# Substitutions in a nanobody against an AsnC family regulator

The target is an AsnC family transcriptional regulator from Paracoccaceae.

Target sequence: MNCVFVQFRCTPGKTYEVATAIYDREIVSELFSTSGDWDLIAKIYIPSDADVGHYLSEKLFDIPDIVRTLTTMTFKAF

Starting nanobody, numbered sequentially along the chain: QVQLQESGGGLVQPGGSLRLSCSASGSVSSSMIFGWYRQALGKQRELVANIDGRGRAKYIDSVKGRFTISRDNAKNMVYLQMNSLKPEDTAVYFCNADWGFAAVTEDEEDYWGQGTQVTVSS

The predicted pose of the binder on its target:
Amino acid sequence: MNCVFVQFRCTPGKTYEVATAIYDREIVSELFSTSGDWDLIAKIYIPSDADVGHYLSEKLFDIPDIVRTLTTMTFKAF
Amino acid sequence: QVQLQESGGGLVQPGGSLRLSCSASGSVSSSMIFGWYRQALGKQRELVANIDGRGRAKYIDSVKGRFTISRDNAKNMVYLQMNSLKPEDTAVYFCNADWGFAAVTEDEEDYWGQGTQVTVSS
């Protein structure tokens, strides 16, 4: 399993609905609302043999009101 | 870099059909999300439909049941079949490609075609 962080920008007023949908996909270890230009950040574990973009799209594409995402790859936990 | 080129626009009567095509070239990835947007004169550009790398599609309510987005990954083509066209569908239609969940920097911008005009008039 590899760890990534995904930040989400949501349609205004829809952040709670989006967060609920993401959480219900059962791929998120932690999910937070955030200040600034992004609305949510998720910590997601991805199978080591999976393509990150395909895996995330497979799980999350059909969720409405996600306007944009940014995926941050990680290498080492301390 | 990805380059997008639309074709298939034109003048059609209400109730008619058109099929738009978008040819993608360059560094195209199967994880990219393709979409059709439209911009009517004096209005903001709006999403019409998206399609992911697995062929799953989403539509805005006003076109559901009339428009179908599809893609051919082998040819790097994206299509929009537009049936039962109405005067309110008149717009410039733009093909869009974005990295979706594969975007790893904020500098990864969307790619846009030049647009193709669709005019629906009696």

All structures and binding effects described here are computed, so however plausible they seem, none has been measured.

## The target's helix and neighbouring strand

The first trial is F101I in CDR3. The binder's F101 lies against target L56, S57, L60 and T69, and hydrogen-bonds through its backbone to T71. The substitution is predicted to be damaging, and the starting design remains the incumbent. The variant has no reliable pose to inspect, but a β-branched isoleucine probably cannot fill the space between helix and strand as the ring does.

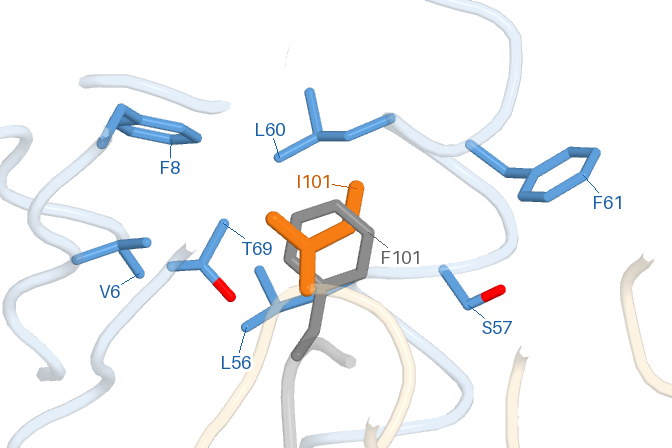
F101I beside target L56, S57, L60 and T69, with the old side chain in gray, the new one in orange and target residues in blue. The close-ups each come from a single predicted structure, whose polar contacts are dashed; the text follows the consensus of the predictions, so the two can differ.

R54S changes a CDR2 arginine that forms a salt bridge with target E58. It scores above the starting design and becomes the incumbent. The serine makes no lasting contact, and the binder's R56 loses its hold on target S57 and its packing against E58. These losses do not explain the gain, though they suggest the salt bridge is dispensable.

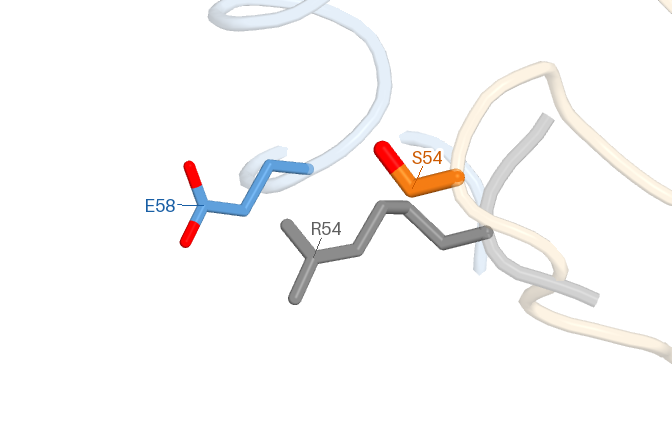
R54S near target E58.

V104W replaces a CDR3 valine that only grazes target L70 and T71. It is predicted to be tolerated, scoring about level with the incumbent, and is not kept. The tryptophan rests on target V52 and T71, and the binder's E106 gains a hydrogen bond to target W38, all without net benefit.

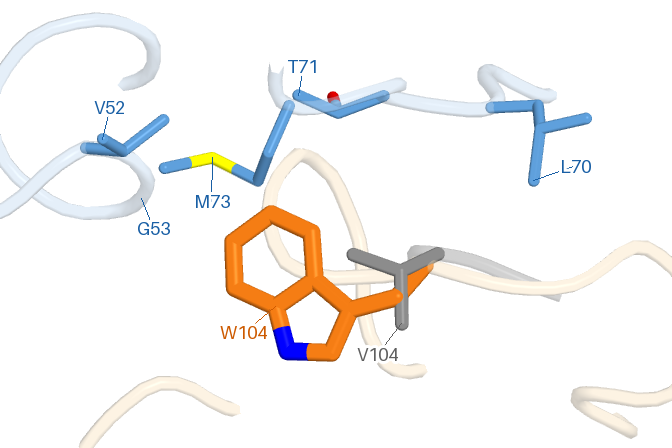
V104W among target V52, L70, T71 and M73.

## Across the binding loops

Next comes S31G+R56W+A102L+D110N. The binder's S31 brushes target D51, G53 and H54, its R56 packs against F61, its A102 just reaches G53, and its D110 pairs with R68. The combination scores below the incumbent and is dropped. No dependable pose emerges. Losing the charge at 110 could contribute, but no single substitution can be blamed.

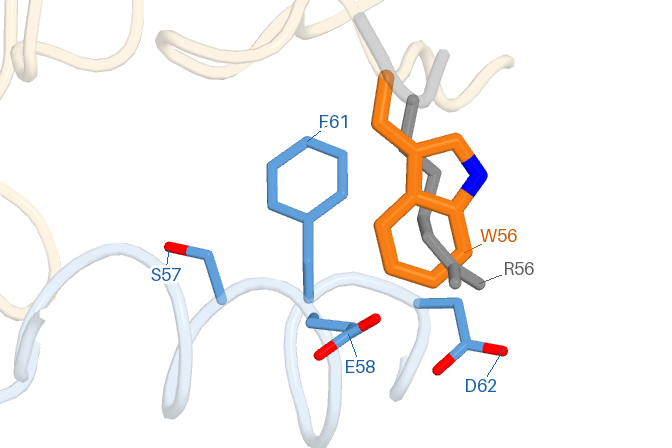
R56W near target S57, E58, F61 and D62.

S30D+S31H+V104W+E109Y spans CDR1 and CDR3. The binder's S30 hydrogen-bonds to target H54 through both backbone and side chain, while S31, V104 and E109 lightly touch the target around D51, L70 and R68, respectively. The set is predicted to be advantageous, and all four are carried forward.

The binder's D30 keeps a hydrogen bond to target H54, and its H31 bonds to D51 while nestling against D51, G53 and H54. Its W104 covers target V52, T71 and M73, and its Y109 leans on R68. Turning glancing contacts into fuller ones may be what helps. The credit cannot be divided, although V104W alone made little difference.

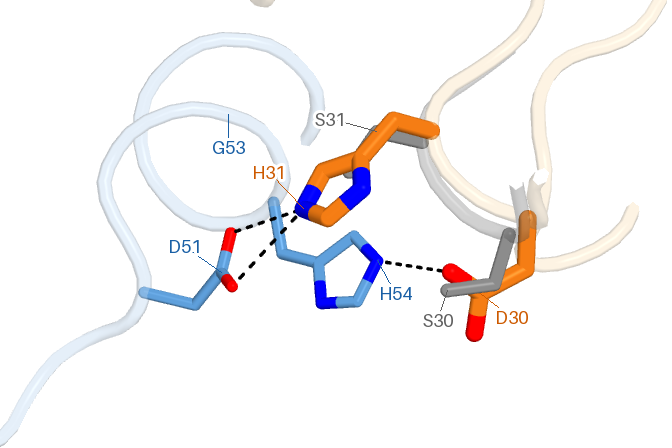
S31H and S30D beside target D51, G53 and H54.

## CDR1 along the helix

H31D alters the binder histidine that bonds to target D51 and packs around the start of the helix. It scores far below the incumbent and is rejected. The aspartate bonds to and packs against target H54, but the binder's D30 loses its own bond there. The new carboxylate also sits close to target D51, so repulsion is the likely cost, outweighing a new bond from binder Y109 to the backbone of target T69.

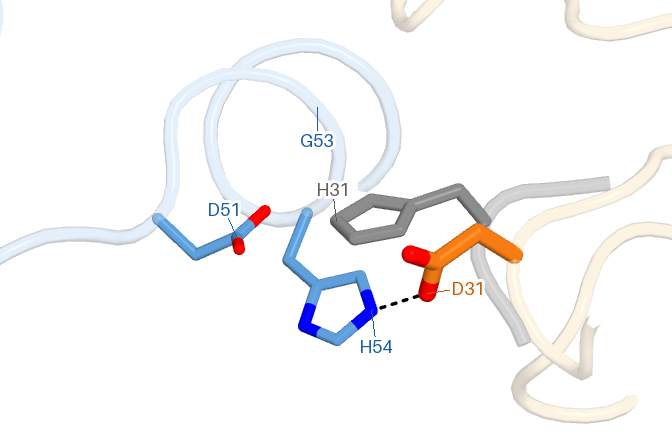
H31D beside target D51, G53 and H54.

With I33L, the trial concerns a binder isoleucine resting on target F61. The prediction is that it is damaging, so isoleucine stays. Leucine still meets F61, while the binder's K58 loses contact with target D62. Side-chain shape may matter, but the contacts give no clear reason.

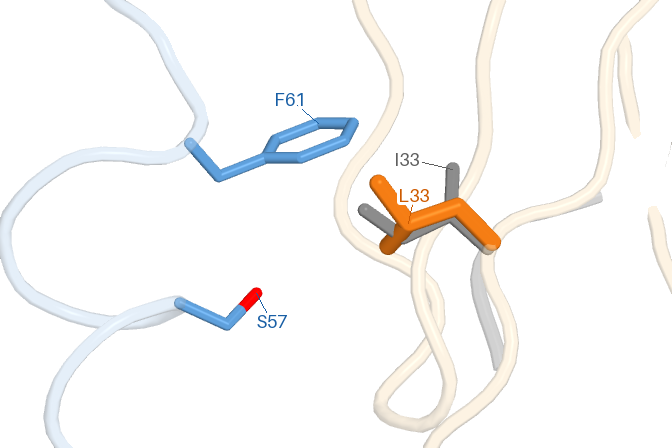
I33L near target S57 and F61.

## CDR3 at target T69

G100N puts a side chain on the binder glycine whose backbone hydrogen-bonds to target T69. It is predicted to be severely damaging and is discarded. The complex can no longer be modelled with confidence. Glycine may permit a close approach, or a backbone conformation, that asparagine does not.

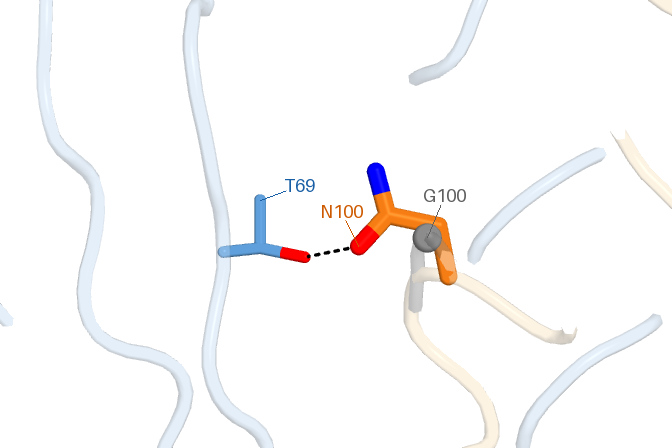
G100N beside target T69.

G100L tries a hydrophobic residue at the same backbone contact with target T69. This scores far below the incumbent too, again without a trustworthy pose, and glycine stays. Since polar and nonpolar replacements both fare badly, the constraint is probably space or loop geometry.

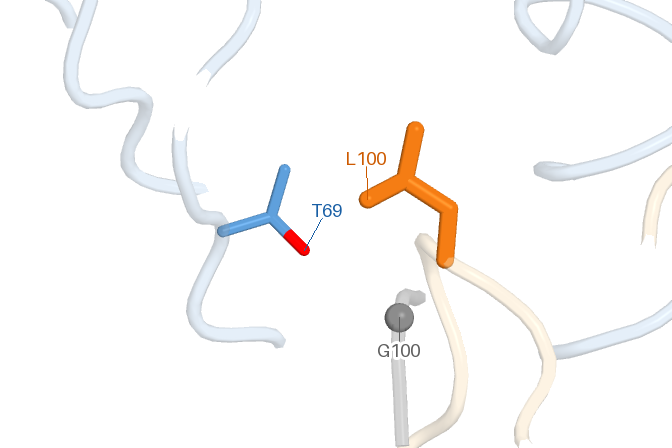
G100L beside target T69.

## The patch around target F61

I33F returns to the binder isoleucine lying on target F61. Phenylalanine scores above it, giving a new incumbent. The ring reaches target S57 as well as F61, and that wider coverage, which leucine lacked, plausibly explains the gain. The contact between binder K58 and target D62 disappears here too, so its loss alone is unlikely to account for the leucine result.

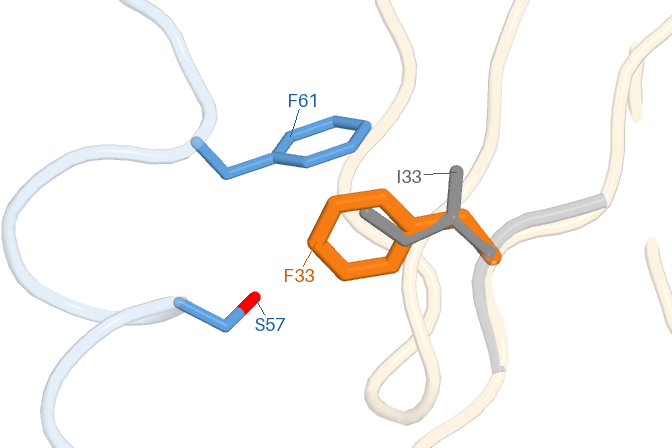
I33F against target S57 and F61.

## CDR3 along the strand

W104V restores the binder's original valine in place of a tryptophan that by now packs only on target T71. It is predicted to be strongly advantageous and is adopted. Valine once more just skims target L70 and T71, but the binder's E106 gains salt bridges to target R9 and R68, giving up a backbone bond to R68. The binder's K58 recovers target D62 and loses a bond to the backbone of I63.

The smaller residue may let CDR3 settle where E106 reaches both arginines. Because tryptophan and valine scored alike earlier, the preference appears to depend on the surrounding sequence.

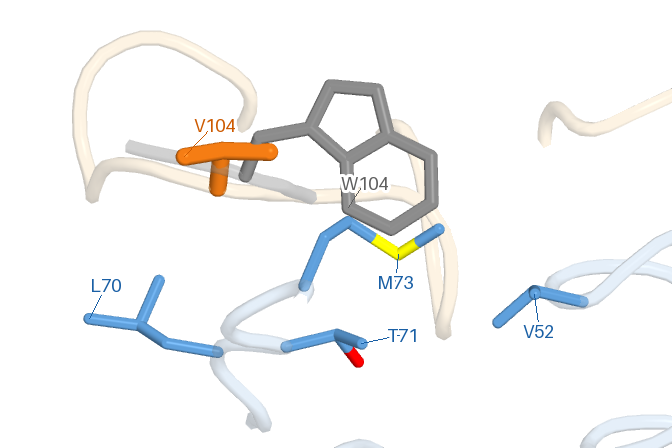
W104V among target V52, L70, T71 and M73.

A103S adds a hydroxyl to the binder alanine that pairs, backbone to backbone, with target T71. The variant falls far below the incumbent and is set aside. The backbone bond survives, but binder E106 loses both salt bridges and binder K58 leaves target D62. Even a small addition seems able to shift the loop.

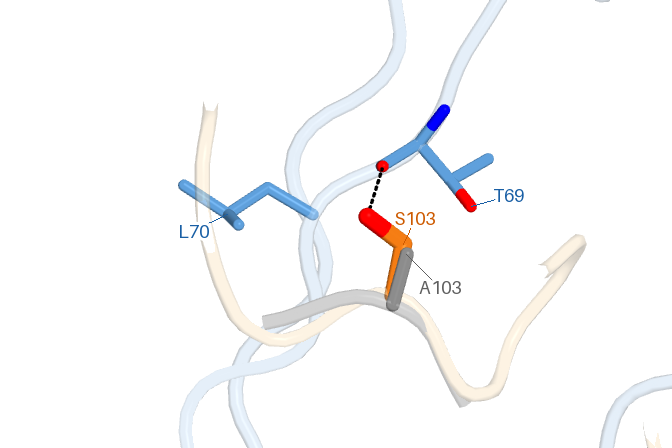
A103S near target T69 and L70.

A103Y places an aromatic ring at that same pairing with target T71. It is predicted to be highly damaging, so alanine is retained. Tyrosine reaches target M73 but forfeits the backbone bond. The binder's E106 loses target R9 and W38, and its D30 loses the bond to H54, while its R56 gains one to the backbone of E58. Together with the serine result, this suggests little room for anything beyond a methyl group.

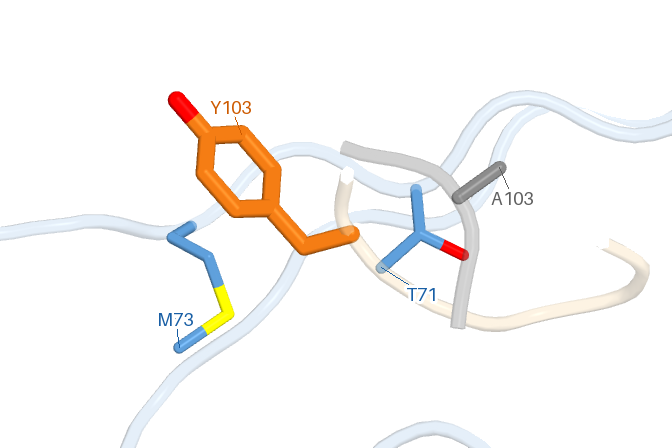
A103Y near target T71 and M73, with the old binder laid onto the new pose.

## Around target R9, R68 and L70

D110G removes the binder carboxylate that forms a salt bridge with target R68. It scores far below the incumbent, which stands. No pose is convincing. The lost charge pair is a likely cause, though glycine could also loosen the base of CDR3.

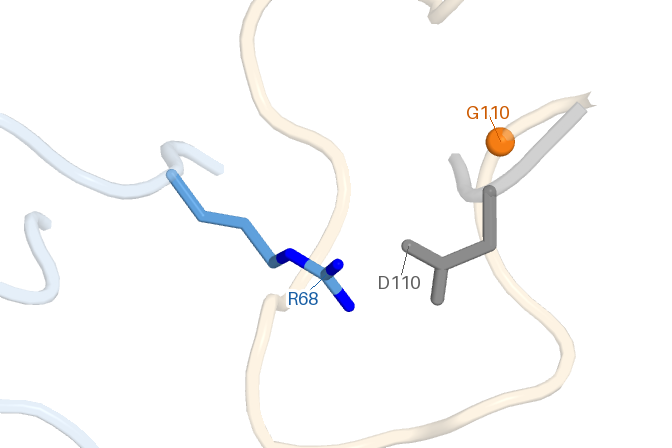
D110G near target R68, with the variant laid onto the earlier design's pose.

T105M lengthens a binder residue that makes only slight contact with target L70. The model predicts it to be very damaging, and threonine is kept. Methionine touches L70 no more firmly, while both salt bridges of binder E106 vanish, along with the contact of binder K58 with target D62. Threonine may serve mainly to position its neighbour.

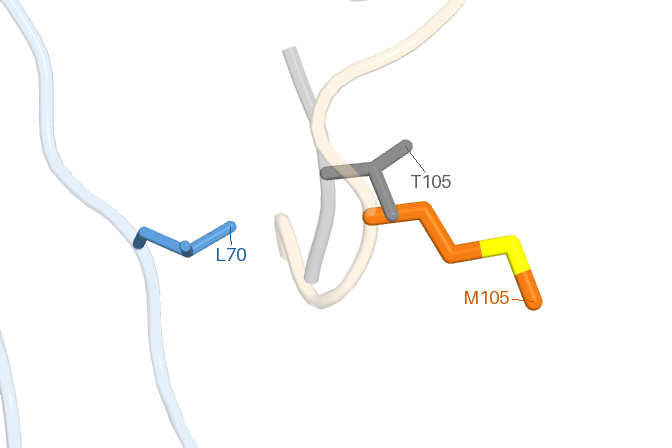
T105M beside target L70.

E106Y replaces the binder glutamate that bridges target R9 and R68 and packs against W38. It scores far below the incumbent and is not retained. Tyrosine finds no stable partner, and the hydrogen bonds from binder A103 to target T71 and from binder Y109 to target T69 are lost. New contacts, from binder R56 to the helix backbone and from binder F101 to target V6, do not compensate. The glutamate's charge probably helps hold the loop along the strand.

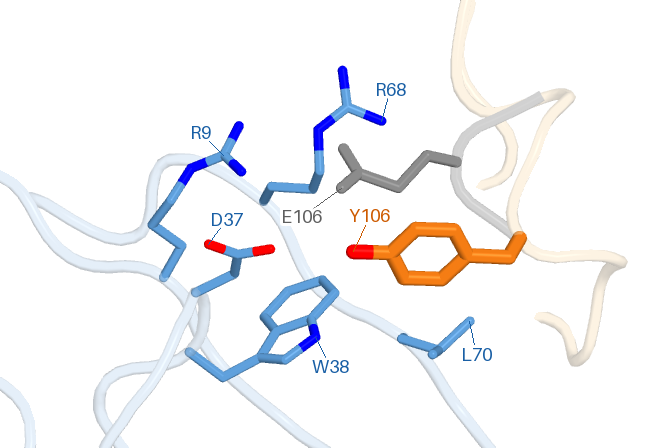
E106Y near target R9, W38 and R68.

## What the target wants from a binder

The best design carries S30D+S31H+I33F+R54S+E109Y. It scores far above the start, and its interface is predicted with confidence.

Final sequence: QVQLQESGGGLVQPGGSLRLSCSASGSVSDHMFFGWYRQALGKQRELVANIDGSGRAKYIDSVKGRFTISRDNAKNMVYLQMNSLKPEDTAVYFCNADWGFAAVTEDEYDYWGQGTQVTVSS

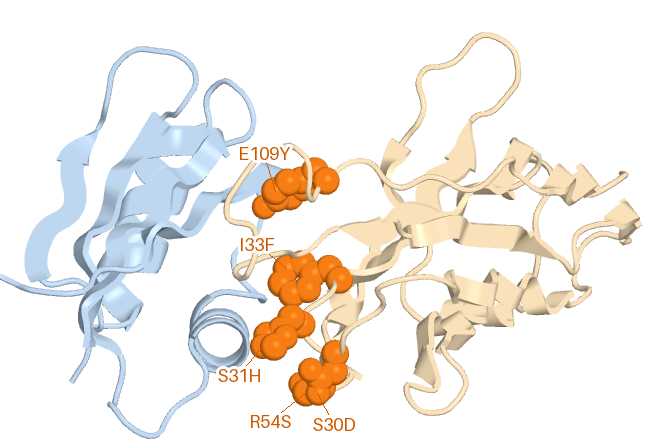
The whole final complex, with the target in pale blue, the binder in pale orange and side chains that differ from the start as orange spheres.

The predictions favor a CDR3 that bonds to target T69 and T71 through the backbones of binder G100, F101 and A103. They favor glycine at 100, a ring at 101 against target L56 and L60, alanine at 103, and compact valine and threonine at 104 and 105. Acidic residues at binder 106 and 110 suit target R9 and R68. Binder Y109 packs alongside, though its contribution was never isolated.

Along the helix, the predictions favor phenylalanine at binder 33 over target S57 and F61, histidine over aspartate at 31 facing target D51, and serine over arginine at 54. They argue against placing an acid beside target D51, removing the CDR3 carboxylates, or adding bulk at binder 100 and 103 to 105, where a new local contact can cost more elsewhere in the loop.